# Nanobody mutations against a SleB domain protein

The target is a cell wall hydrolase SleB domain-containing protein from Pteriomorphia: MTTPTRPWANGAVLGWPSAMSSSEEEKTECPEYSMCFPWSHFPCNIEALTDRVTRVVFGEARGEPYLGQLAVAYTIVNRVGHAGFPNNITAVLSQKAGAKHQYETLDLPEHTANYNAAKASNSDEYKNCTQAAQSALCRTEPDPTGCAVNFCAVDPCAATDSNDWWTAVNKMKIGNHYFICLVPK

The starting nanobody, numbered sequentially like the target, is: QVQLQESGGGLVQAGGSLRLSCAASGSTFDLTEMGWYRQAPGKEREQVAGILNNDLTKYADSVKGRFTISRDNDTVYLQMNSLKPEDTAVYYCAAAYFWFSPSRRYEKYWGQGTQVTVSS

This is the structural model for those sequences.
């Protein structure tokens, strides 16, 4: 814990599924994924966190097969443990370069409108993206990518030829997206 | 749209020190990395030091312990101590947005360079 501490060491949902226990949290609609969560003694914000992750998965991958939705959700979780990214989910979701979000769907108001409509109707796309978000946050399904922190619709992924920090590895296609991991050079 | 202005280069005797500065201007919000590169005559440009917006730093082996990179908003500094003749080169500031999103690309911006000459 005193390792300077890897950002991931603070990772929100670390293999916690065994650590969760508060019955008040479960009564306040923190379902079993709150149980994978050592912070279950805090106010139940897991629904708000899950909703924010779901919104991103929906905007980036609502038309993808479930495995692709799960993969996008895992990029959010995997970023928390990666030295090139912020060390918590909220910061990862909010991360920008210049005026634009790293998850570009968050810059598209029509994507938010579509999400709200899907949520209000409890559509199958919404439910699948919610399941993907929950599974990644709680690690209740295996990460189909292993380590991906980036994805793209066109091969090759947008990569930097002058990037002296990260090497792209483990490219794999799931649905219409290519997922890649980044390791130190 | 990002413009980089280096300063602080010059002539110094071996064992001396210099501090390079690079100010970024233009569309600079949330640059994700800044750094220093150098190119000696007849050699390829090499990374000397880099810093990310989360303060993770990296140094070339040849300068570790002698050079220190730091960042204050959109200004990056390179403190160069115990300079050697082998450090003689043009030093370039670089800055980038590093994109981890499906449709956007990495963009890297370069300064014009500042000469550092270390005499024996």
């Amino acid at each position: 814990m005193t390792t300077p501490t890897r950002p991931w060491a603070n990772g929100a949902v670390l293999g916690w599924p065994s650590a969760m226990s508060s019955s008040e949290e479960e009564k306040t609609e923190c379902p079993e994924y709150s149980m994978c969560f050592p912070w279950s003694h805090f106010p139940c914000n897991i629904e708000a966190l899950t909703d924010r992750v779901t919104r991103v998965v929906f905007g980036e991958a609502r038309g993808e097969p479930y495995l692709g939705q799960l993969a996008v959700a895992y990029t959010i979780v995997n970023r928390v443990g990666h030295a090139g990214f912020p060390n918590n989910i909220t910061a990862v979701l909010s991360q920008k370069a210049g005026a634009k979000h790293q998850y570009e769907t968050l810059d598209l108001p029509e994507h938010t409108a579509n999400y709200n409509a899907a949520k209000a109707s409890n559509s199958d796309e919404y439910k699948n993206c919610t399941q993907a978000a929950q599974s990644a946050l709680c690690r209740t399904e295996p990460d189909p990518t292993g380590c991906a922190v980036n994805f793209c619709a066109v091969d090759p992924c947008a990569a930097t030829d002058s990037n002296d920090w990260w090497t792209a590895v483990n490219k794999m296609k799931i649905g219409n997206h290519y997922f890649i991991c980044l390791v130190p050079k | 749209q990002v413009q980089l202005q280096e300063s602080g280069g010059g002539l110094v005797q071996a064992g001396g020190s210099l501090r390079l500065s690079c100010a970024a201007s233009g569309s600079t919000f949330d640059l994700t990395e800044m750094g220093w590169y150098r190119q000696a005559p007849g050699k390829e440009r090499e990374q000397v030091a880099g810093i990310l917006n989360n303060d993770l730093t990296k140094y070339a082996d040849s300068v570790k312990g002698r050079f220190t990179i730091s960042r204050d908003n959109d200004t990056v500094y390179l403190q160069m101590n115990s300079l050697k003749p082998e450090d003689t080169a043009v030093y370039y500031c670089a800055a980038a947005y590093f994109w981890f999103s499906p449709s956007r690309r990495y963009e890297k911006y370069w300064g014009q360079g500042t000469q550092v000459t270390v005499s024996s």

Nothing here is measured in a lab; all structures and outcomes are computed predictions.

## T32S/F100V/S103H

Does T32S/F100V/S103H improve binding to the target? No, it is predicted to be roughly neutral, so the parent sequence stays. In CDR3, V100 gives up the phenylalanine's packing against target F85 and L182 but gains Y103 and F151, perhaps an even trade. H103 keeps the serine's hydrogen bond to target E104 and adds packing, while CDR1 position 32 hardly participates either way.

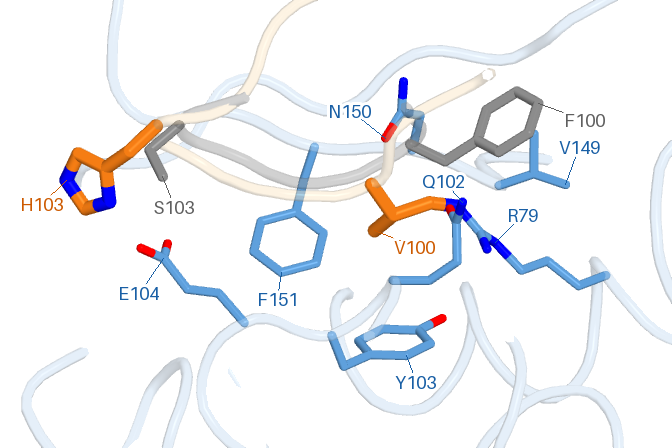
F100V and S103H near target R79, Q102, E104 and F151, with old side chains gray, new ones orange and target residues blue. Throughout, dashed lines are the polar contacts of just the one model drawn; the text follows the consensus of the predictions, so the two can differ.

## K108Y

Suppose K108Y were present. Would the nanobody become a poorer binder? Yes, a poorer one is predicted, and the parent sequence stays. K108 in CDR3 hydrogen-bonds to the backbone of target S162, which a rigid, uncharged ring may be unable to reproduce. The mutant has no reliable modelled placement, so this explanation is tentative.

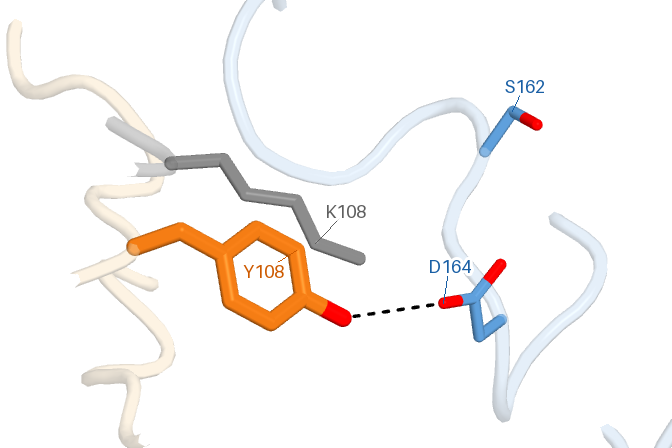
K108Y near target S162 and D164.

## N53W

What would you expect if N53W were applied? Expect stronger binding. N53 in CDR2 has no lasting contact, whereas tryptophan lies against target G84, F85 and P86 and hydrogen-bonds to the G84 backbone. Its broad ring probably covers an unused nonpolar patch, with the ring NH supplying a polar anchor. This mutant becomes the parent sequence.

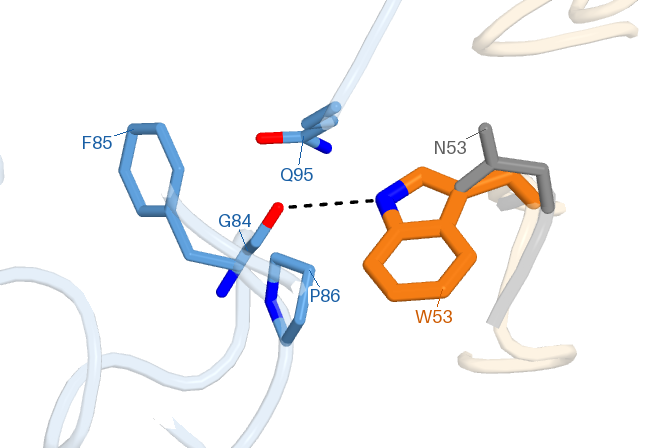
N53W near target G84, F85 and P86.

## K108L

How would K108L change the interaction? It is predicted to weaken it greatly, and is dropped. In the current parent sequence, K108 forms a salt bridge with target D164. Leucine offers neither charge nor a hydrogen-bonding side chain, and the mutant cannot be placed with confidence. Together with the tyrosine result, this suggests that the lysine's charged tip matters.

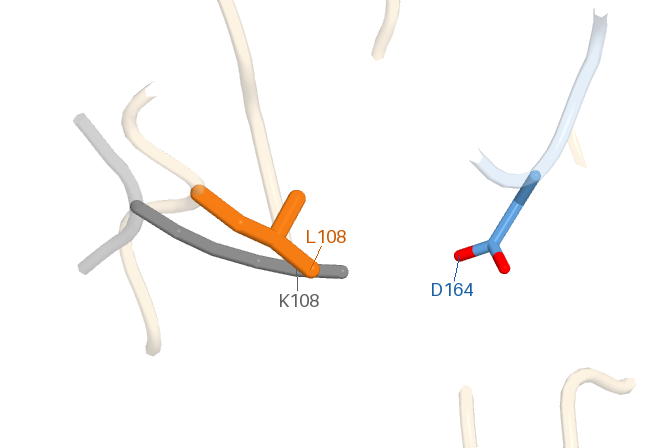
K108L near target D164.

## P102K/R104L/Y106L

Does P102K/R104L/Y106L improve binding? No, predicted binding is worse, so the parent sequence stays. Among these CDR3 mutations, K102 gains a salt bridge to target E60 and backbone hydrogen bonds to F151 and A153. However, L104 loses the arginine's salt bridge to target D107, and L106 only grazes target S162, where tyrosine rests against A159, S162 and N163. The nanobody also shifts. The losses may outweigh the gains, but no single mutation can be blamed.

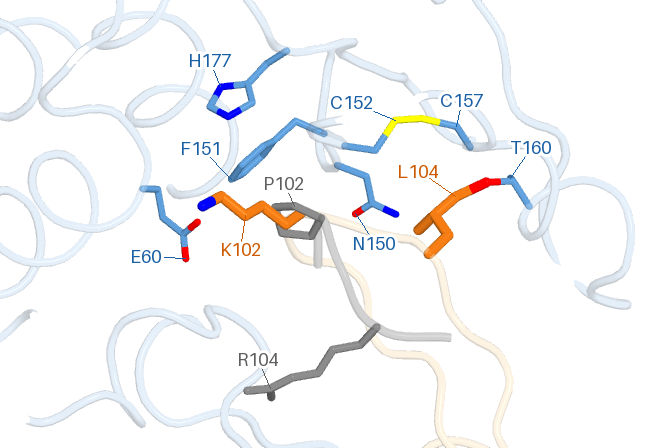
P102K and R104L near target E60, N150 and F151.

## S101G

Suppose S101G were present. Would binding suffer? No, it is predicted to improve. This CDR3 serine hydrogen-bonds to target E104; glycine gives that up and instead bonds through its backbone to target N150 and F151. Having no side chain probably lets the loop settle against the edge of that target strand. S101G joins N53W in the parent sequence.

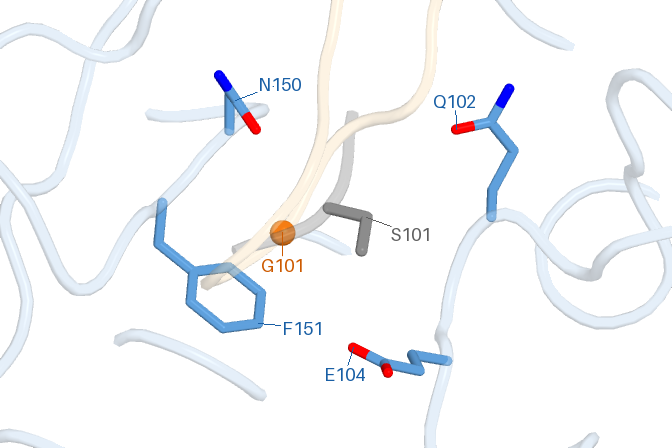
S101G near target E104, N150 and F151.

## P102R

What would you expect from P102R? Expect weaker binding, which leaves the parent sequence unchanged. Arginine keeps the proline's packing against target F151 and reaches H177, but forms no salt bridge, while binder R104 loses its packing against target E104. The contacts do not clearly explain the decline; losing proline's rigidity without gaining a charge partner is one possibility.

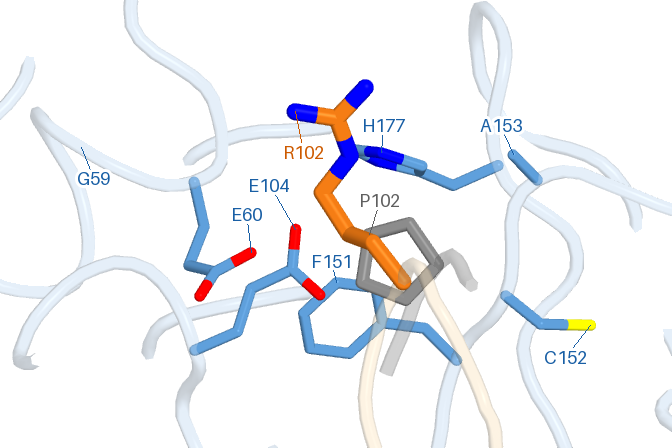
P102R near target E104, F151 and H177.

## D30Y/L52V/Y106Q

How would D30Y/L52V/Y106Q change the interaction? It is predicted to weaken it sharply, and is set aside. In the parent sequence, D30 in CDR1 rests against target K96 and A97, L52 in CDR2 against W165, and Y106 against A159, S162 and N163. Adding bulk at the first site while trimming the others could spoil the fit, but with no dependable model of the complex, the cause is unresolved.

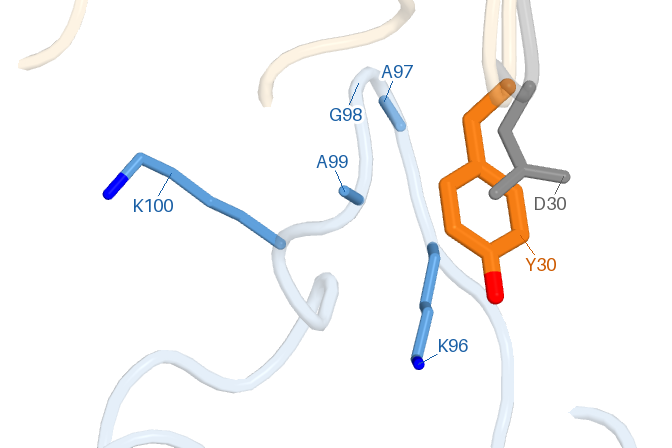
D30Y, laid onto the parent sequence's pose, near target K96, A97 and G98.

## L56W

Does L56W improve binding? No, predicted binding is much worse, so leucine stays. L56 in CDR2 is one of several binder side chains gathered around target W165. A bulky tryptophan may crowd that cluster, although the mutant's placement is too uncertain to confirm this.

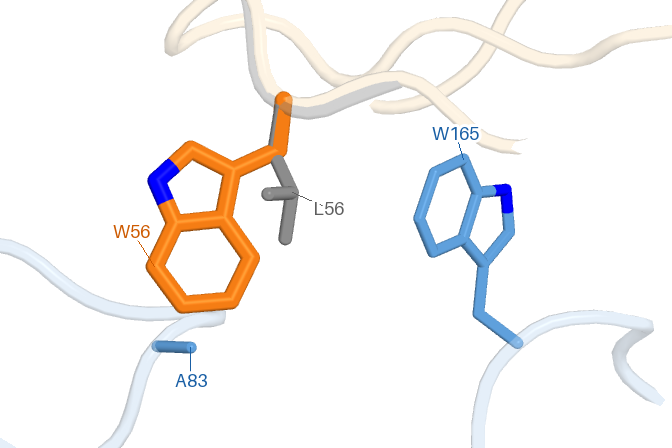
L56W, laid onto the parent sequence's pose, near target A83 and W165.

## F29E/K58W/R105G

Suppose F29E/K58W/R105G were present. Would the nanobody bind less well? No, it is predicted to bind about as well as before, and the parent sequence stays. CDR1 position 29 bonds to target G98 through its backbone, which glutamate also does. W58 in CDR2 loses the lysine's hydrogen bond to the target D164 backbone but still lies against W165. CDR3 position 105 only brushes the target either way. Keeping these main contacts may explain the tolerance.

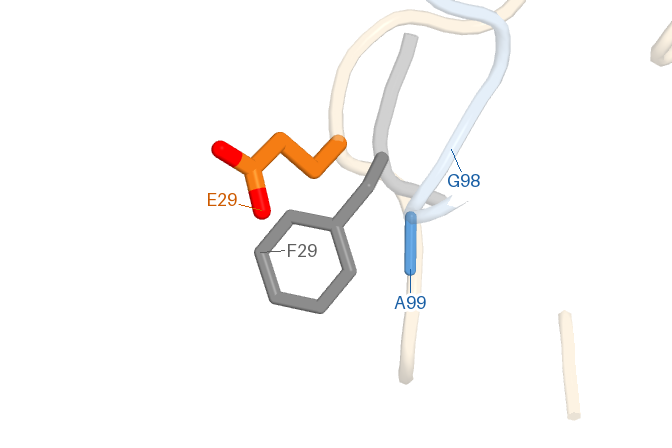
F29E near target G98 and A99.

## F29M/W99R/F100P

What would you expect from F29M/W99R/F100P? Expect much weaker binding, so it is not kept. M29 loses the bond to target G98. In CDR3, R99 trades tryptophan's packing and hydrogen bond at target A97 for a salt bridge to E104. P100, which has no backbone NH, loses the hydrogen bond to target Q102 and the packing against F85, N150 and L182. The nanobody shifts, and any of these changes could contribute.

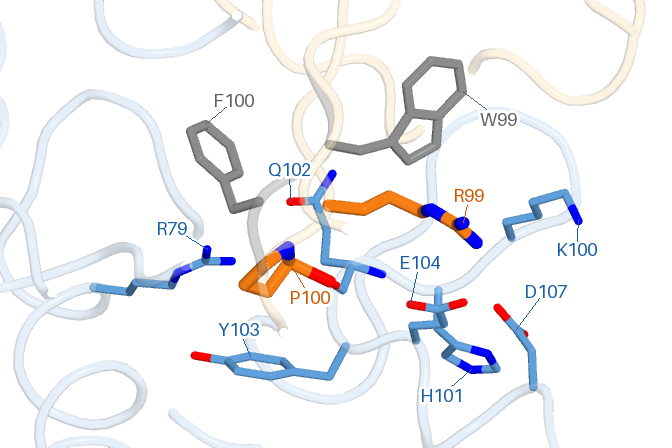
W99R and F100P near target R79, K100, Q102 and E104.

## F100L

How would F100L change the interaction? It is predicted to weaken it severely, so phenylalanine stays. The ring sits among target F85, Q102, N150 and L182, whereas leucine only skims Q102, E104 and N150, and the nanobody shifts. Hydrophobicity alone seems insufficient. The tolerated valine, in an earlier parent sequence with other mutations, finds alternative packing and keeps the backbone bond to target Q102; leucine does neither.

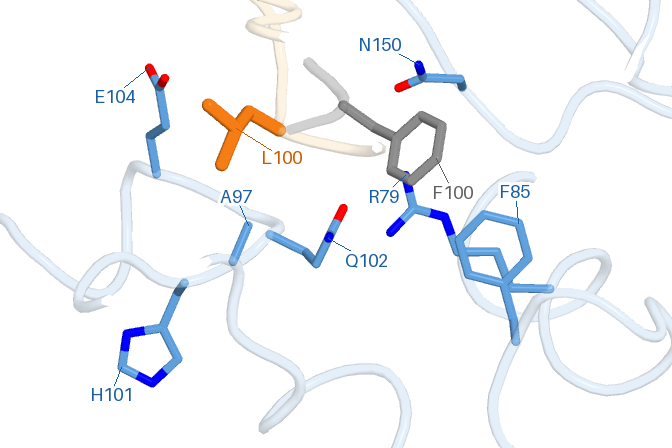
F100L near target F85, Q102 and N150.

## G101Y

Does G101Y improve binding? No, predicted binding is far worse, and glycine stays. Tyrosine hydrogen-bonds to target E60 and lies against E60, E104, F151 and C152, but the backbone bonds to N150 and F151 disappear and the nanobody moves. As with serine, a side chain here seems to hold the loop off the target strand.

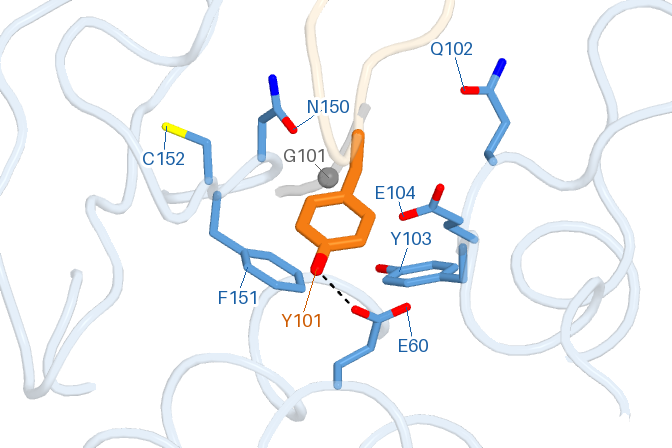
G101Y near target E60, E104, N150 and F151.

## F100G

Suppose F100G were present. Would the nanobody become a poorer binder? Yes, a much poorer one is predicted, so the parent sequence stays. Glycine keeps the backbone hydrogen bond to target Q102 but loses all the ring's packing, and binder G101 loses its bond to target N150. The Q102 bond apparently cannot compensate for an empty pocket.

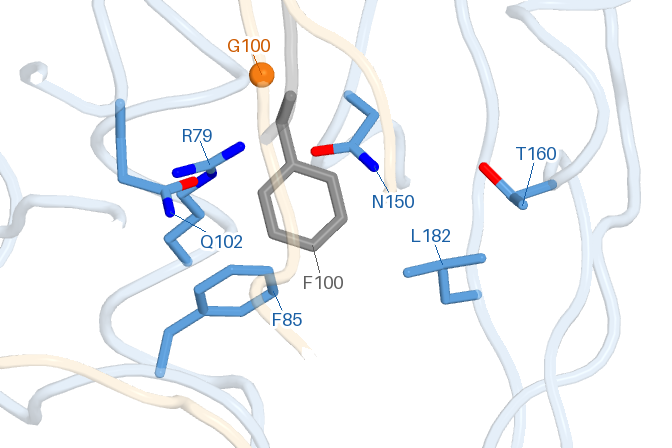
F100G near target F85, Q102, N150 and L182.

## P102R/S103H/R104S

What would you expect from P102R/S103H/R104S? Expect stronger binding. R102 now forms a salt bridge with target E104, hydrogen-bonds to H177 and the A153 backbone, and lies against E60, F151 and H177. H103 adds packing to the serine's hydrogen bond with target E104, while S104 gives up the arginine's contacts with target H101 and E104.

Since P102R alone is unfavorable, its neighbors evidently matter. Removing binder R104 may free target E104 for R102, but the contributions of S103H and R104S cannot be separated. All three are carried forward.

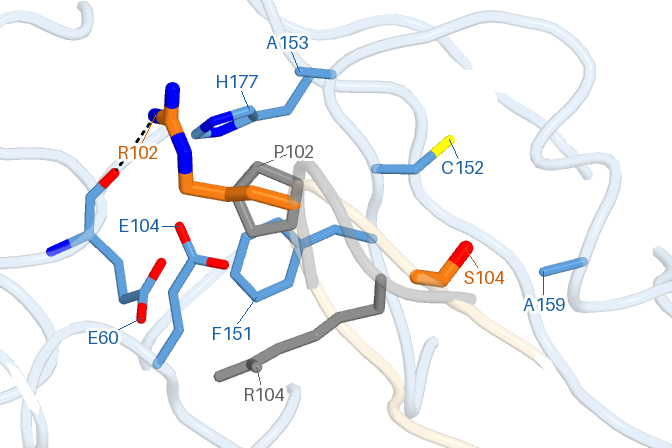
P102R and R104S near target E60, E104, F151 and H177.

## N53W/S101G/P102R/S103H/R104S

The best design overall has a confidently modelled interface and is predicted to bind far better than the starting nanobody: QVQLQESGGGLVQAGGSLRLSCAASGSTFDLTEMGWYRQAPGKEREQVAGILWNDLTKYADSVKGRFTISRDNDTVYLQMNSLKPEDTAVYYCAAAYFWFGRHSRYEKYWGQGTQVTVSS

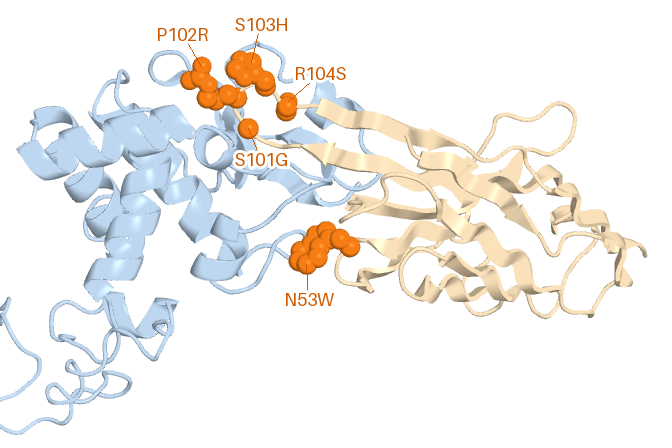
The final complex, with the target pale blue, the binder pale orange and side chains that differ from the start as orange spheres.

## What does this target want from a binder?

The predictions favor a closely fitted CDR3. Binder position 100 needs a side chain that packs well, with phenylalanine best supported among target F85, Q102, N150 and L182. Glycine at 101 lets the backbone approach target N150 and F151. Arginine at 102 suits target E104 and H177 when accompanied by H103 and S104, and lysine at 108 suits target D164.

In CDR2, they favor tryptophan at 53 over target G84, F85 and P86, and leucine at 56 against W165. Binder D30, L52, W99 and Y106 also contact the target and seem worth keeping, though they are changed only in groups. Positions 32, 58 and 105 look more tolerant.

The predictions argue against leucine or glycine at 100, bulky rings at 56 or 101, uncharged replacements at 108, and arginine at 102 on its own. A new salt bridge or extra packing offers little when it comes with a displaced binder and lost backbone hydrogen bonds.